Designing a minibinder for a bacterial cupin

The target is a bacterial cupin: MSGQLGAFRNEYLVTTLRFTESWAGWEQHPQGEEIVCLLSGHVTLIQERDGSEVRTELTRTGEFAVNPLGTWHTADVHCESLVLFITAGEGTQTRPR

The starting design is an 80-residue minibinder: MSKSKKRGSKPLEVEIELEEPELIKALIRFAAKLVDRYASVKMRVKLKNSKEPNAEIRARRRGNKVEVYLNGKLVEVIEE

A model of the two together, with the target as the first chain:
Amino acid sequence: MSGQLGAFRNEYLVTTLRFTESWAGWEQHPQGEEIVCLLSGHVTLIQERDGSEVRTELTRTGEFAVNPLGTWHTADVHCESLVLFITAGEGTQTRPR
Amino acid sequence: MSKSKKRGSKPLEVEIELEEPELIKALIRFAAKLVDRYASVKMRVKLKNSKEPNAEIRARRRGNKVEVYLNGKLVEVIEE
Repeated sequence: MSGQLGAFRNEYLVTTLRFTESWAGWEQHPQGEEIVCLLSGHVTLIQERDGSEVRTELTRTGEFAVNPLGTWHTADVHCESLVLFITAGEGTQTRPR
Repeated sequence: MSKSKKRGSKPLEVEIELEEPELIKALIRFAAKLVDRYASVKMRVKLKNSKEPNAEIRARRRGNKVEVYLNGKLVEVIEE
């Protein structure tokens, strides 16, 4: 057992990013799911699931969506948007759109 | 019966950096919705480039209500 109380480590990457343009690439997080929360603006989250695209509109402050483990995703950004990401795990991978 | 491992029996505890203190309201709304997925939510908010002290947001479900606290004070009760 790792130390009694010192066994825990920060298991989440938490990032707030501002966007003015739709994403140029896709991302996936191979070690955990990701929560995508709209703080302001308007974003369409686009996910590849089972060979097709799933689109989720984020239009209200505090709305969120989840990128499941290993799910390639990207976003269309419709106006200046501020987005909070809570990602469980490391190793983000990317590819061009 | 064995039960519900739904809603995630796990709490969510995160630290969030914000530049704009007014966005704390957005986090309160977000935390309230996250209790549908997590047993409880704790957000430590660091306000970058601000003289304002850090903030703490906590959310939990209690019966048919969701309670949200900011720095220990109850600021939202949402009845479902």

Nothing here has been tested at the bench, and all structures and effects on binding are computed.

What does R37→E do to the binder's first helix, where the arginine forms a salt bridge with target E33 and lies against target F64 and V66? Predicted binding is greatly reduced, and the starting design stays. The complex can no longer be modelled reliably, probably because glutamate replaces attraction to E33 with repulsion.

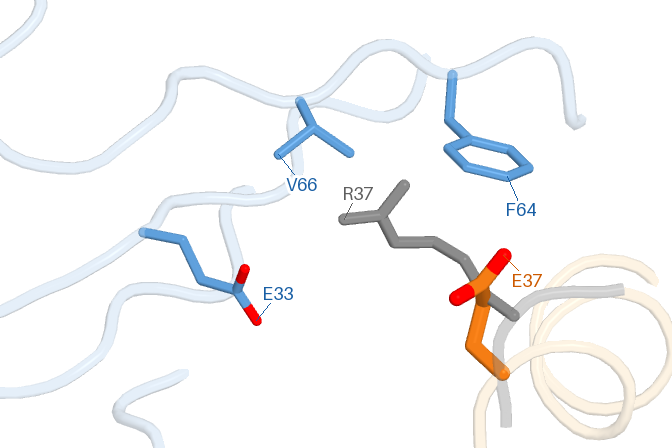
R37→E near target E33, F64 and V66, with the old side chain gray, the new one orange and target residues blue. Each close-up shows one of several predicted models, with close polar atoms joined by dashes; some don't hold up in repeat predictions, and the text doesn't count them.

How does L23→H fare in the same helix, where leucine rests against target L82? It is superior by the score and becomes the best design so far. Histidine also meets L82, while binder R37 loses touch with target V66. The flat ring may fit this spot better, though the contacts do not explain the gain.

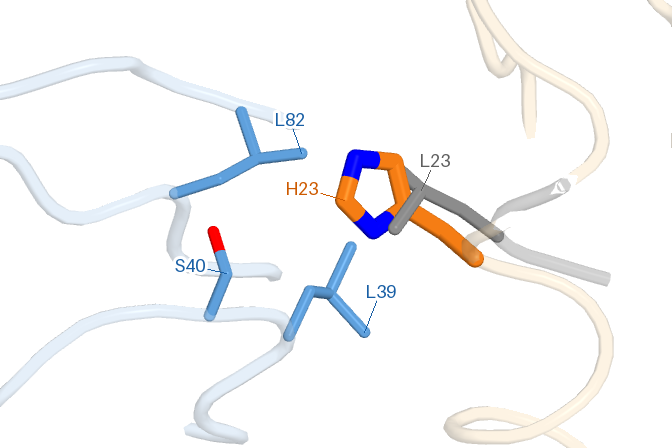
L23→H with target L39, S40 and L82.

What about K42→H, at a lysine in the binder's second strand with no lasting target contact? Predicted binding is essentially unchanged, and the substitution is not kept. Histidine reaches target F8, but this contact with a loop apparently adds little.

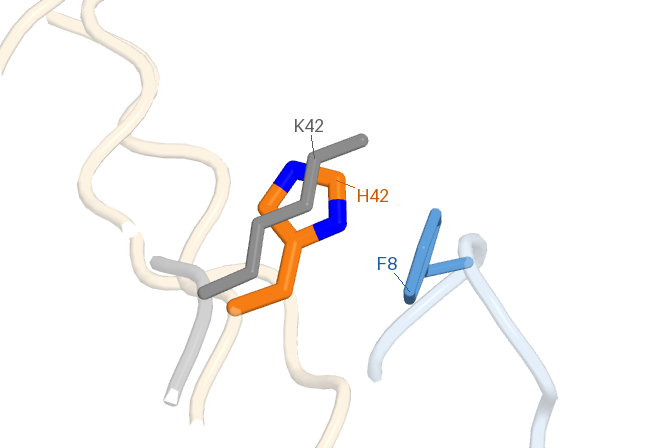
K42→H beside target F8.

What follows from G8→Y, at a glycine in the binder's opening loop that has no stable partner on the target? The predicted effect is positive, and this is now the best design so far, carrying H23 and Y8. Tyrosine forms a hydrogen bond with target E33, so the gain plausibly comes from giving that carboxylate another partner.

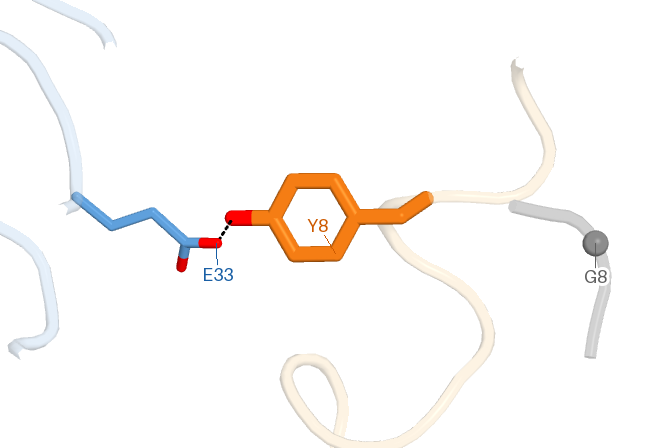
G8→Y near target E33, with the old binder laid onto the new pose.

How does the binder's first strand respond to V14→P, where valine touches the target's Y12, V14 and I86? The variant is far inferior by the score and is dropped. Proline retains only I86. Binder Y38 gains a hydrogen bond to target E33, while binder R29 loses one to target T61. Proline lacks a backbone NH and probably distorts the strand, besides covering less of the target.

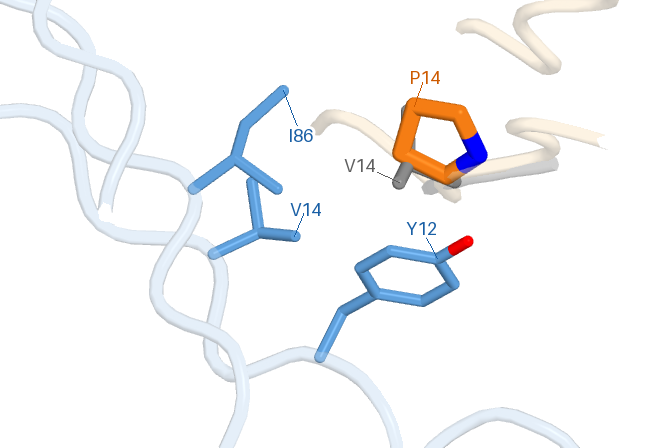
Binder V14→P against the target's Y12, V14 and I86.

The next round combines K3→M + Y8→L + I16→V + E20→K: what happens? Beforehand, binder K3 has no regular contact, Y8 bonds to target E33, I16 lies against target V14 and L84, and E20 grazes target R18. Predicted binding falls sharply, so none is kept. No dependable pose emerges. The lost hydroxyl, the shorter side chain at 16 and a positive charge near R18 could each contribute.

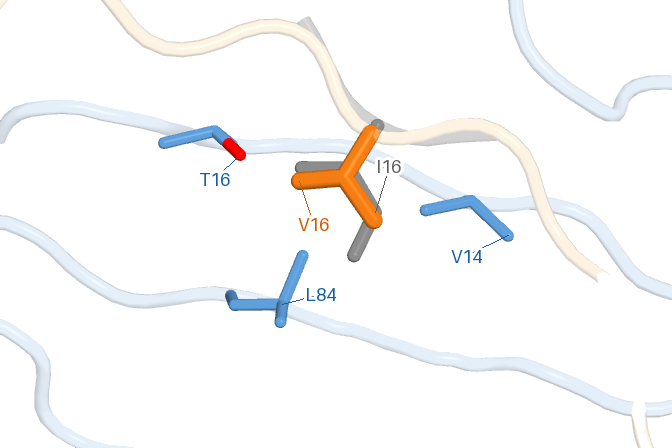
I16→V with target V14, T16 and L84.

What does H23→V make of the binder's contact with target L82? The predicted effect is strongly negative, and histidine stays. Valine touches target L39 instead, and binder E20 gains a salt bridge with target R18. Valine seems too short to reach L82 as leucine and histidine do, and its branching near the backbone is less suited to a helix.

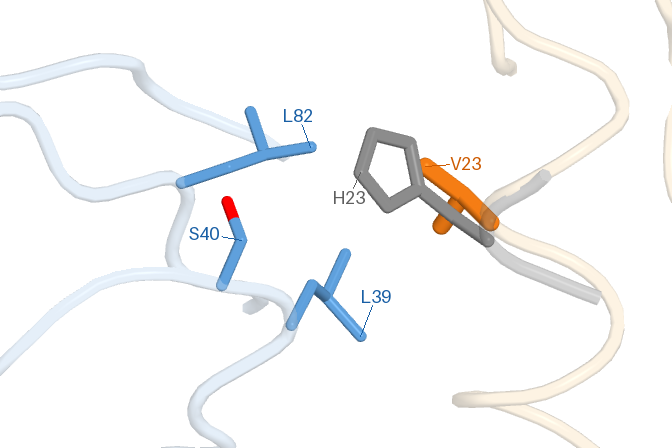
H23→V with target L39, S40 and L82.

And R7→P, where the binder's loop arginine only brushes target E33? This variant is inferior by the score and is set aside. Proline makes no lasting contact, and neighbouring Y8 loses its hydrogen bond to E33. Removing a positive charge near that glutamate may matter, as may stiffening the loop.

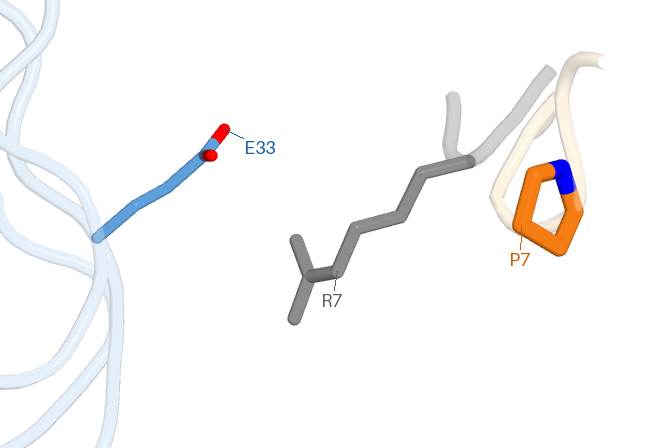
R7→P near target E33.

What comes of E20→I + L27→E + K33→R + R37→E? Binder E20 lightly touches target R18, L27 skims target L39 and L84, K33 lies against target F64, and R37 pairs with target E33 while covering F64 and V66. Predicted binding is much reduced, and the set is discarded. The binder cannot be placed with any certainty. R37→E had that effect alone in the starting design and may suffice here, though a charge beside the target's leucines is also suspect.

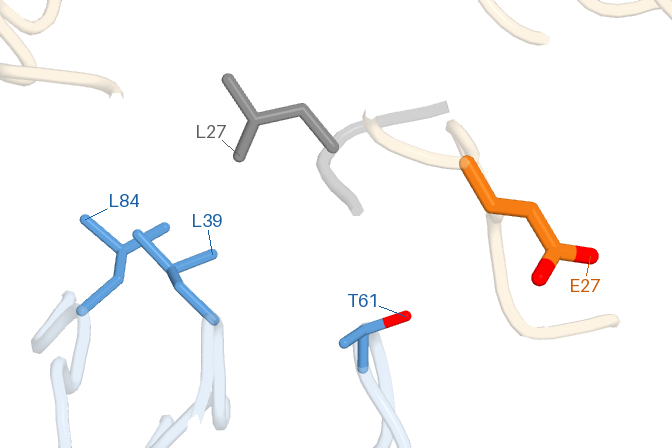
L27→E near target L39, T61 and L84, with the variant laid onto the earlier design's pose.

How does R37→F compare with the arginine, which engages target E33, F64 and V66? By the score it is far inferior, so arginine remains. Phenylalanine keeps F64 and V66 but cannot form the salt bridge. Binder L34 gains target I35 and Y38 bonds to E33, while Y8, H23 and A26 lose target E33, L82 and L39 respectively. Losing the charge pair and accommodating a ring appear to disturb even the far end of the helix.

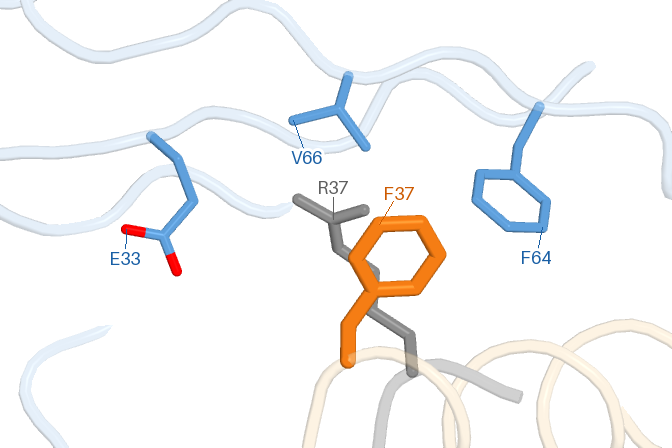
R37→F with target E33, F64 and V66.

What is the effect of R7→A on the binder residue that skims target E33? Predicted binding is reduced, and R7 is retained. Alanine has no consistent contact, but Y8 keeps its hydrogen bond. Since both alanine and proline fall short, the arginine itself probably helps, perhaps through loose attraction to E33.

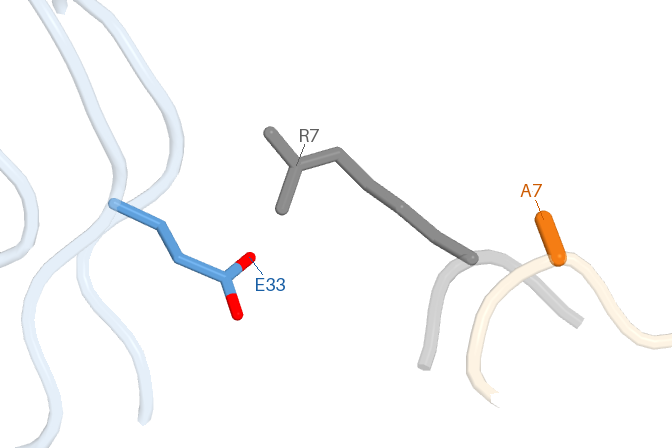
R7→A near target E33.

What happens with K3→I + E15→L + A26→S + F30→H? Binder K3 has no settled partner, E15 grazes target V14, A26 sits against target L39 and T61, and F30 nestles among target I35, C37, G62, F64, L84 and I86. The predicted effect is heavily negative, and all are dropped. No trustworthy complex is obtained. Polar side chains at 26 and 30 would suit this mostly nonpolar surface poorly, but the round isolates neither.

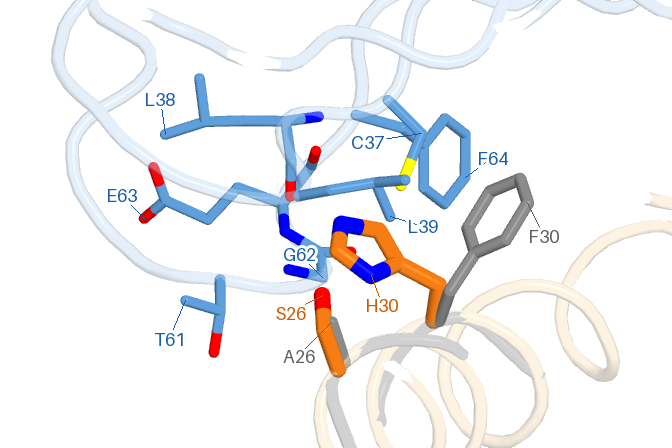
F30→H and A26→S near target C37, L39, T61, G62 and F64, with the variant laid onto the earlier design's pose.

Where does H23→D leave the binder, given that histidine leans on target L82? It ends up far inferior by the score, so H23 stays. Aspartate hardly reaches L82, and binder R29 loses its hydrogen bond to target T61. As with valine, short reach is a likely problem, here compounded by a charge beside a leucine.

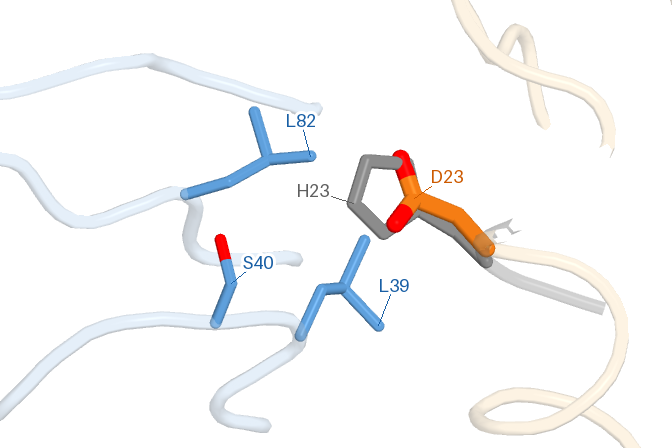
H23→D with target L39, S40 and L82.

What about Y38→H, in the loop after the binder's first helix, where tyrosine lightly touches target Y12, E33 and I35? Predicted binding drops steeply, and the substitution is rejected. Histidine keeps only a faint contact with Y12, and the hydrogen bonds from binder Y8 to E33 and R29 to target T61 disappear. The larger ring may help seat the binder more than its light contacts suggest.

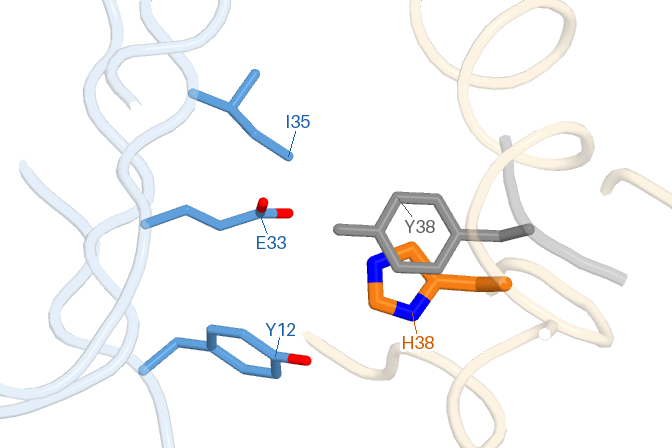
Y38→H with target Y12, E33 and I35.

How does a round of E20→D + R29→H + F30→Y + R37→F turn out? Binder E20 brushes target R18, R29 hydrogen bonds to target T61, F30 occupies the patch around target C37 and F64, and R37 meets target E33, F64 and V66. Predicted binding is greatly reduced, and nothing carries forward. The pose is too uncertain to read. R37→F was already very costly alone, so the role of the other substitutions, including the added hydroxyl at 30, is unknown.

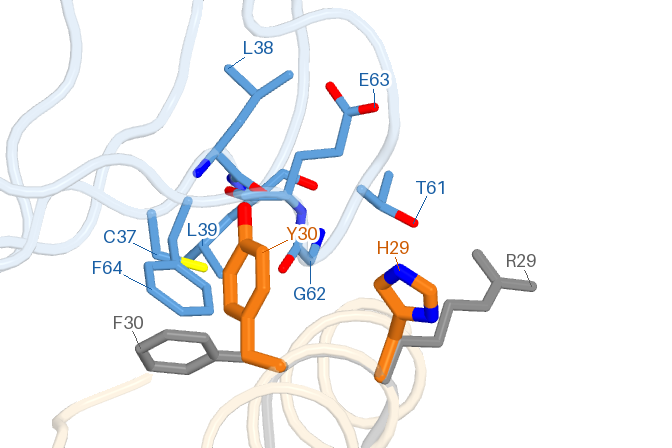
F30→Y and R29→H near target C37, T61, G62 and F64, with the variant laid onto the earlier design's pose.

What does R37→Y do where arginine bridges to target E33 and lies across F64 and V66? The predicted effect is negative, though milder than with phenylalanine, and R37 stays. Tyrosine keeps F64 and V66, but the binder shifts, and Y8, H23 and A26 lose target E33, L82 and L39 respectively. Binder K10 gains a salt bridge with E33 and a hydrogen bond to target Y12, while L34 reaches target I35. These new contacts may partly offset the missing arginine.

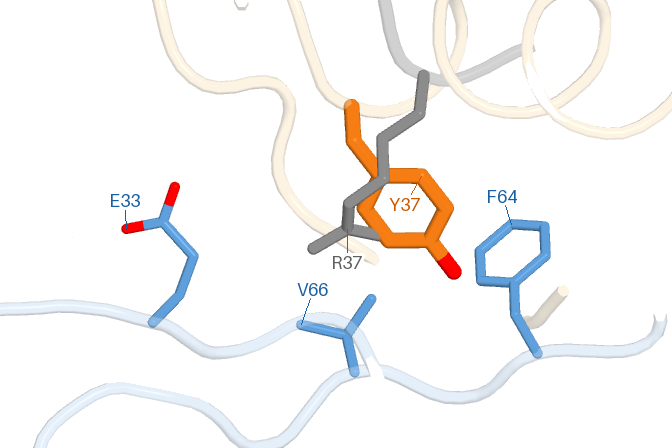
R37→Y with target E33, F64 and V66.

How does R37→M fare among the arginine's same partners, target E33, F64 and V66? It is inferior by the score and is not adopted. Methionine holds only V66. It is long and flexible but uncharged, and every replacement tried here fits the idea that this position needs a positive tip for E33.

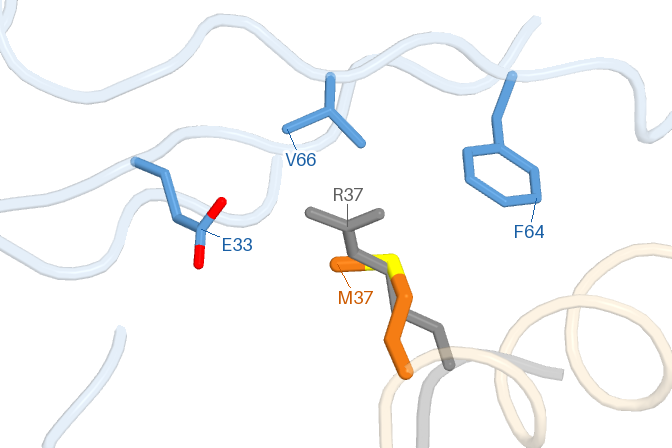
R37→M with target E33, F64 and V66.

What results from M1→V + K33→G + K42→H + M43→F, when binder K33 rests against target F64 and the others have no regular target contact? Predicted binding is improved, and all four enter the best design so far. G33 only grazes F64, and V1, H42 and F43 make no lasting contact, but binder R44 now lies against target F8. The changes at 42 and 43 might reposition that strand. K42→H alone made no real difference earlier, and no single substitution can be credited.

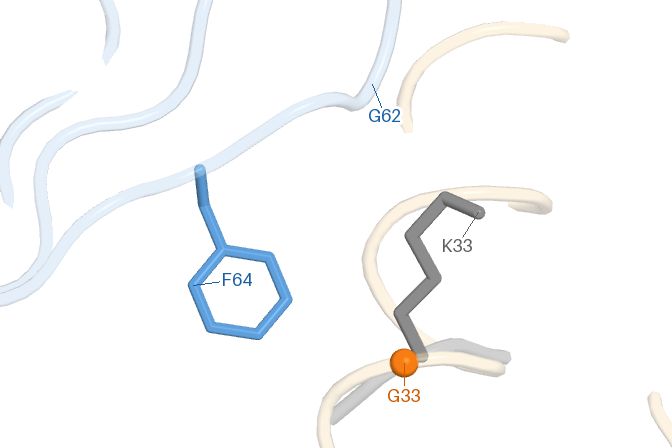
K33→G beside target G62 and F64.

What does K73→R do in the binder's fifth strand, where lysine has no sustained target contact? The score is about level, and K73 is kept. Arginine finds no partner either, as expected for a like-for-like swap away from the interface. Binder R44 loses target F8, suggesting that this contact matters little.

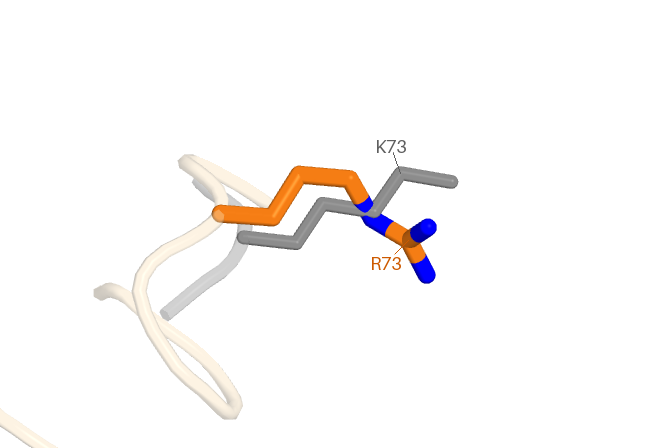
K73→R, with no target residue close enough to be drawn.

The best design overall carries M1→V + G8→Y + L23→H + K33→G + K42→H + M43→F. It is far superior to the start by the score, and its interface is predicted with confidence.

Its sequence is: VSKSKKRYSKPLEVEIELEEPEHIKALIRFAAGLVDRYASVHFRVKLKNSKEPNAEIRARRRGNKVEVYLNGKLVEVIEE

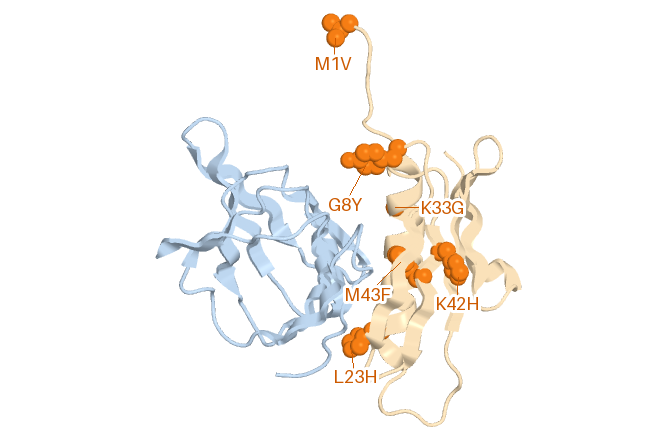
The whole final complex, with the target pale blue, the binder pale orange and side chains that differ from the start as orange spheres.

So what does this target want from a binder? The predictions favor nonpolar cover for its strands. Binder F30 lies at the centre, against target I35, C37, G62, F64, L84 and I86, with small A26 against L39 and T61, and L34 against F64. Alongside, binder L12, V14 and I16 cover the target's Y12, V14, I86 and L84. Of these binder positions, only 14 was changed alone, so the others' needs are largely inferred from contacts. Position 23 appears to need reach to target L82, with histidine preferred over leucine.

Around target E33, the predictions favor arginine at binder 37 for a salt bridge, tyrosine at 8 for a hydrogen bond, arginine at 7, and tyrosine at 38, which rests against target I35. They disfavor acidic or uncharged residues at 37, valine or aspartate at 23, proline at 14, histidine at 38, and removing the arginine at 7.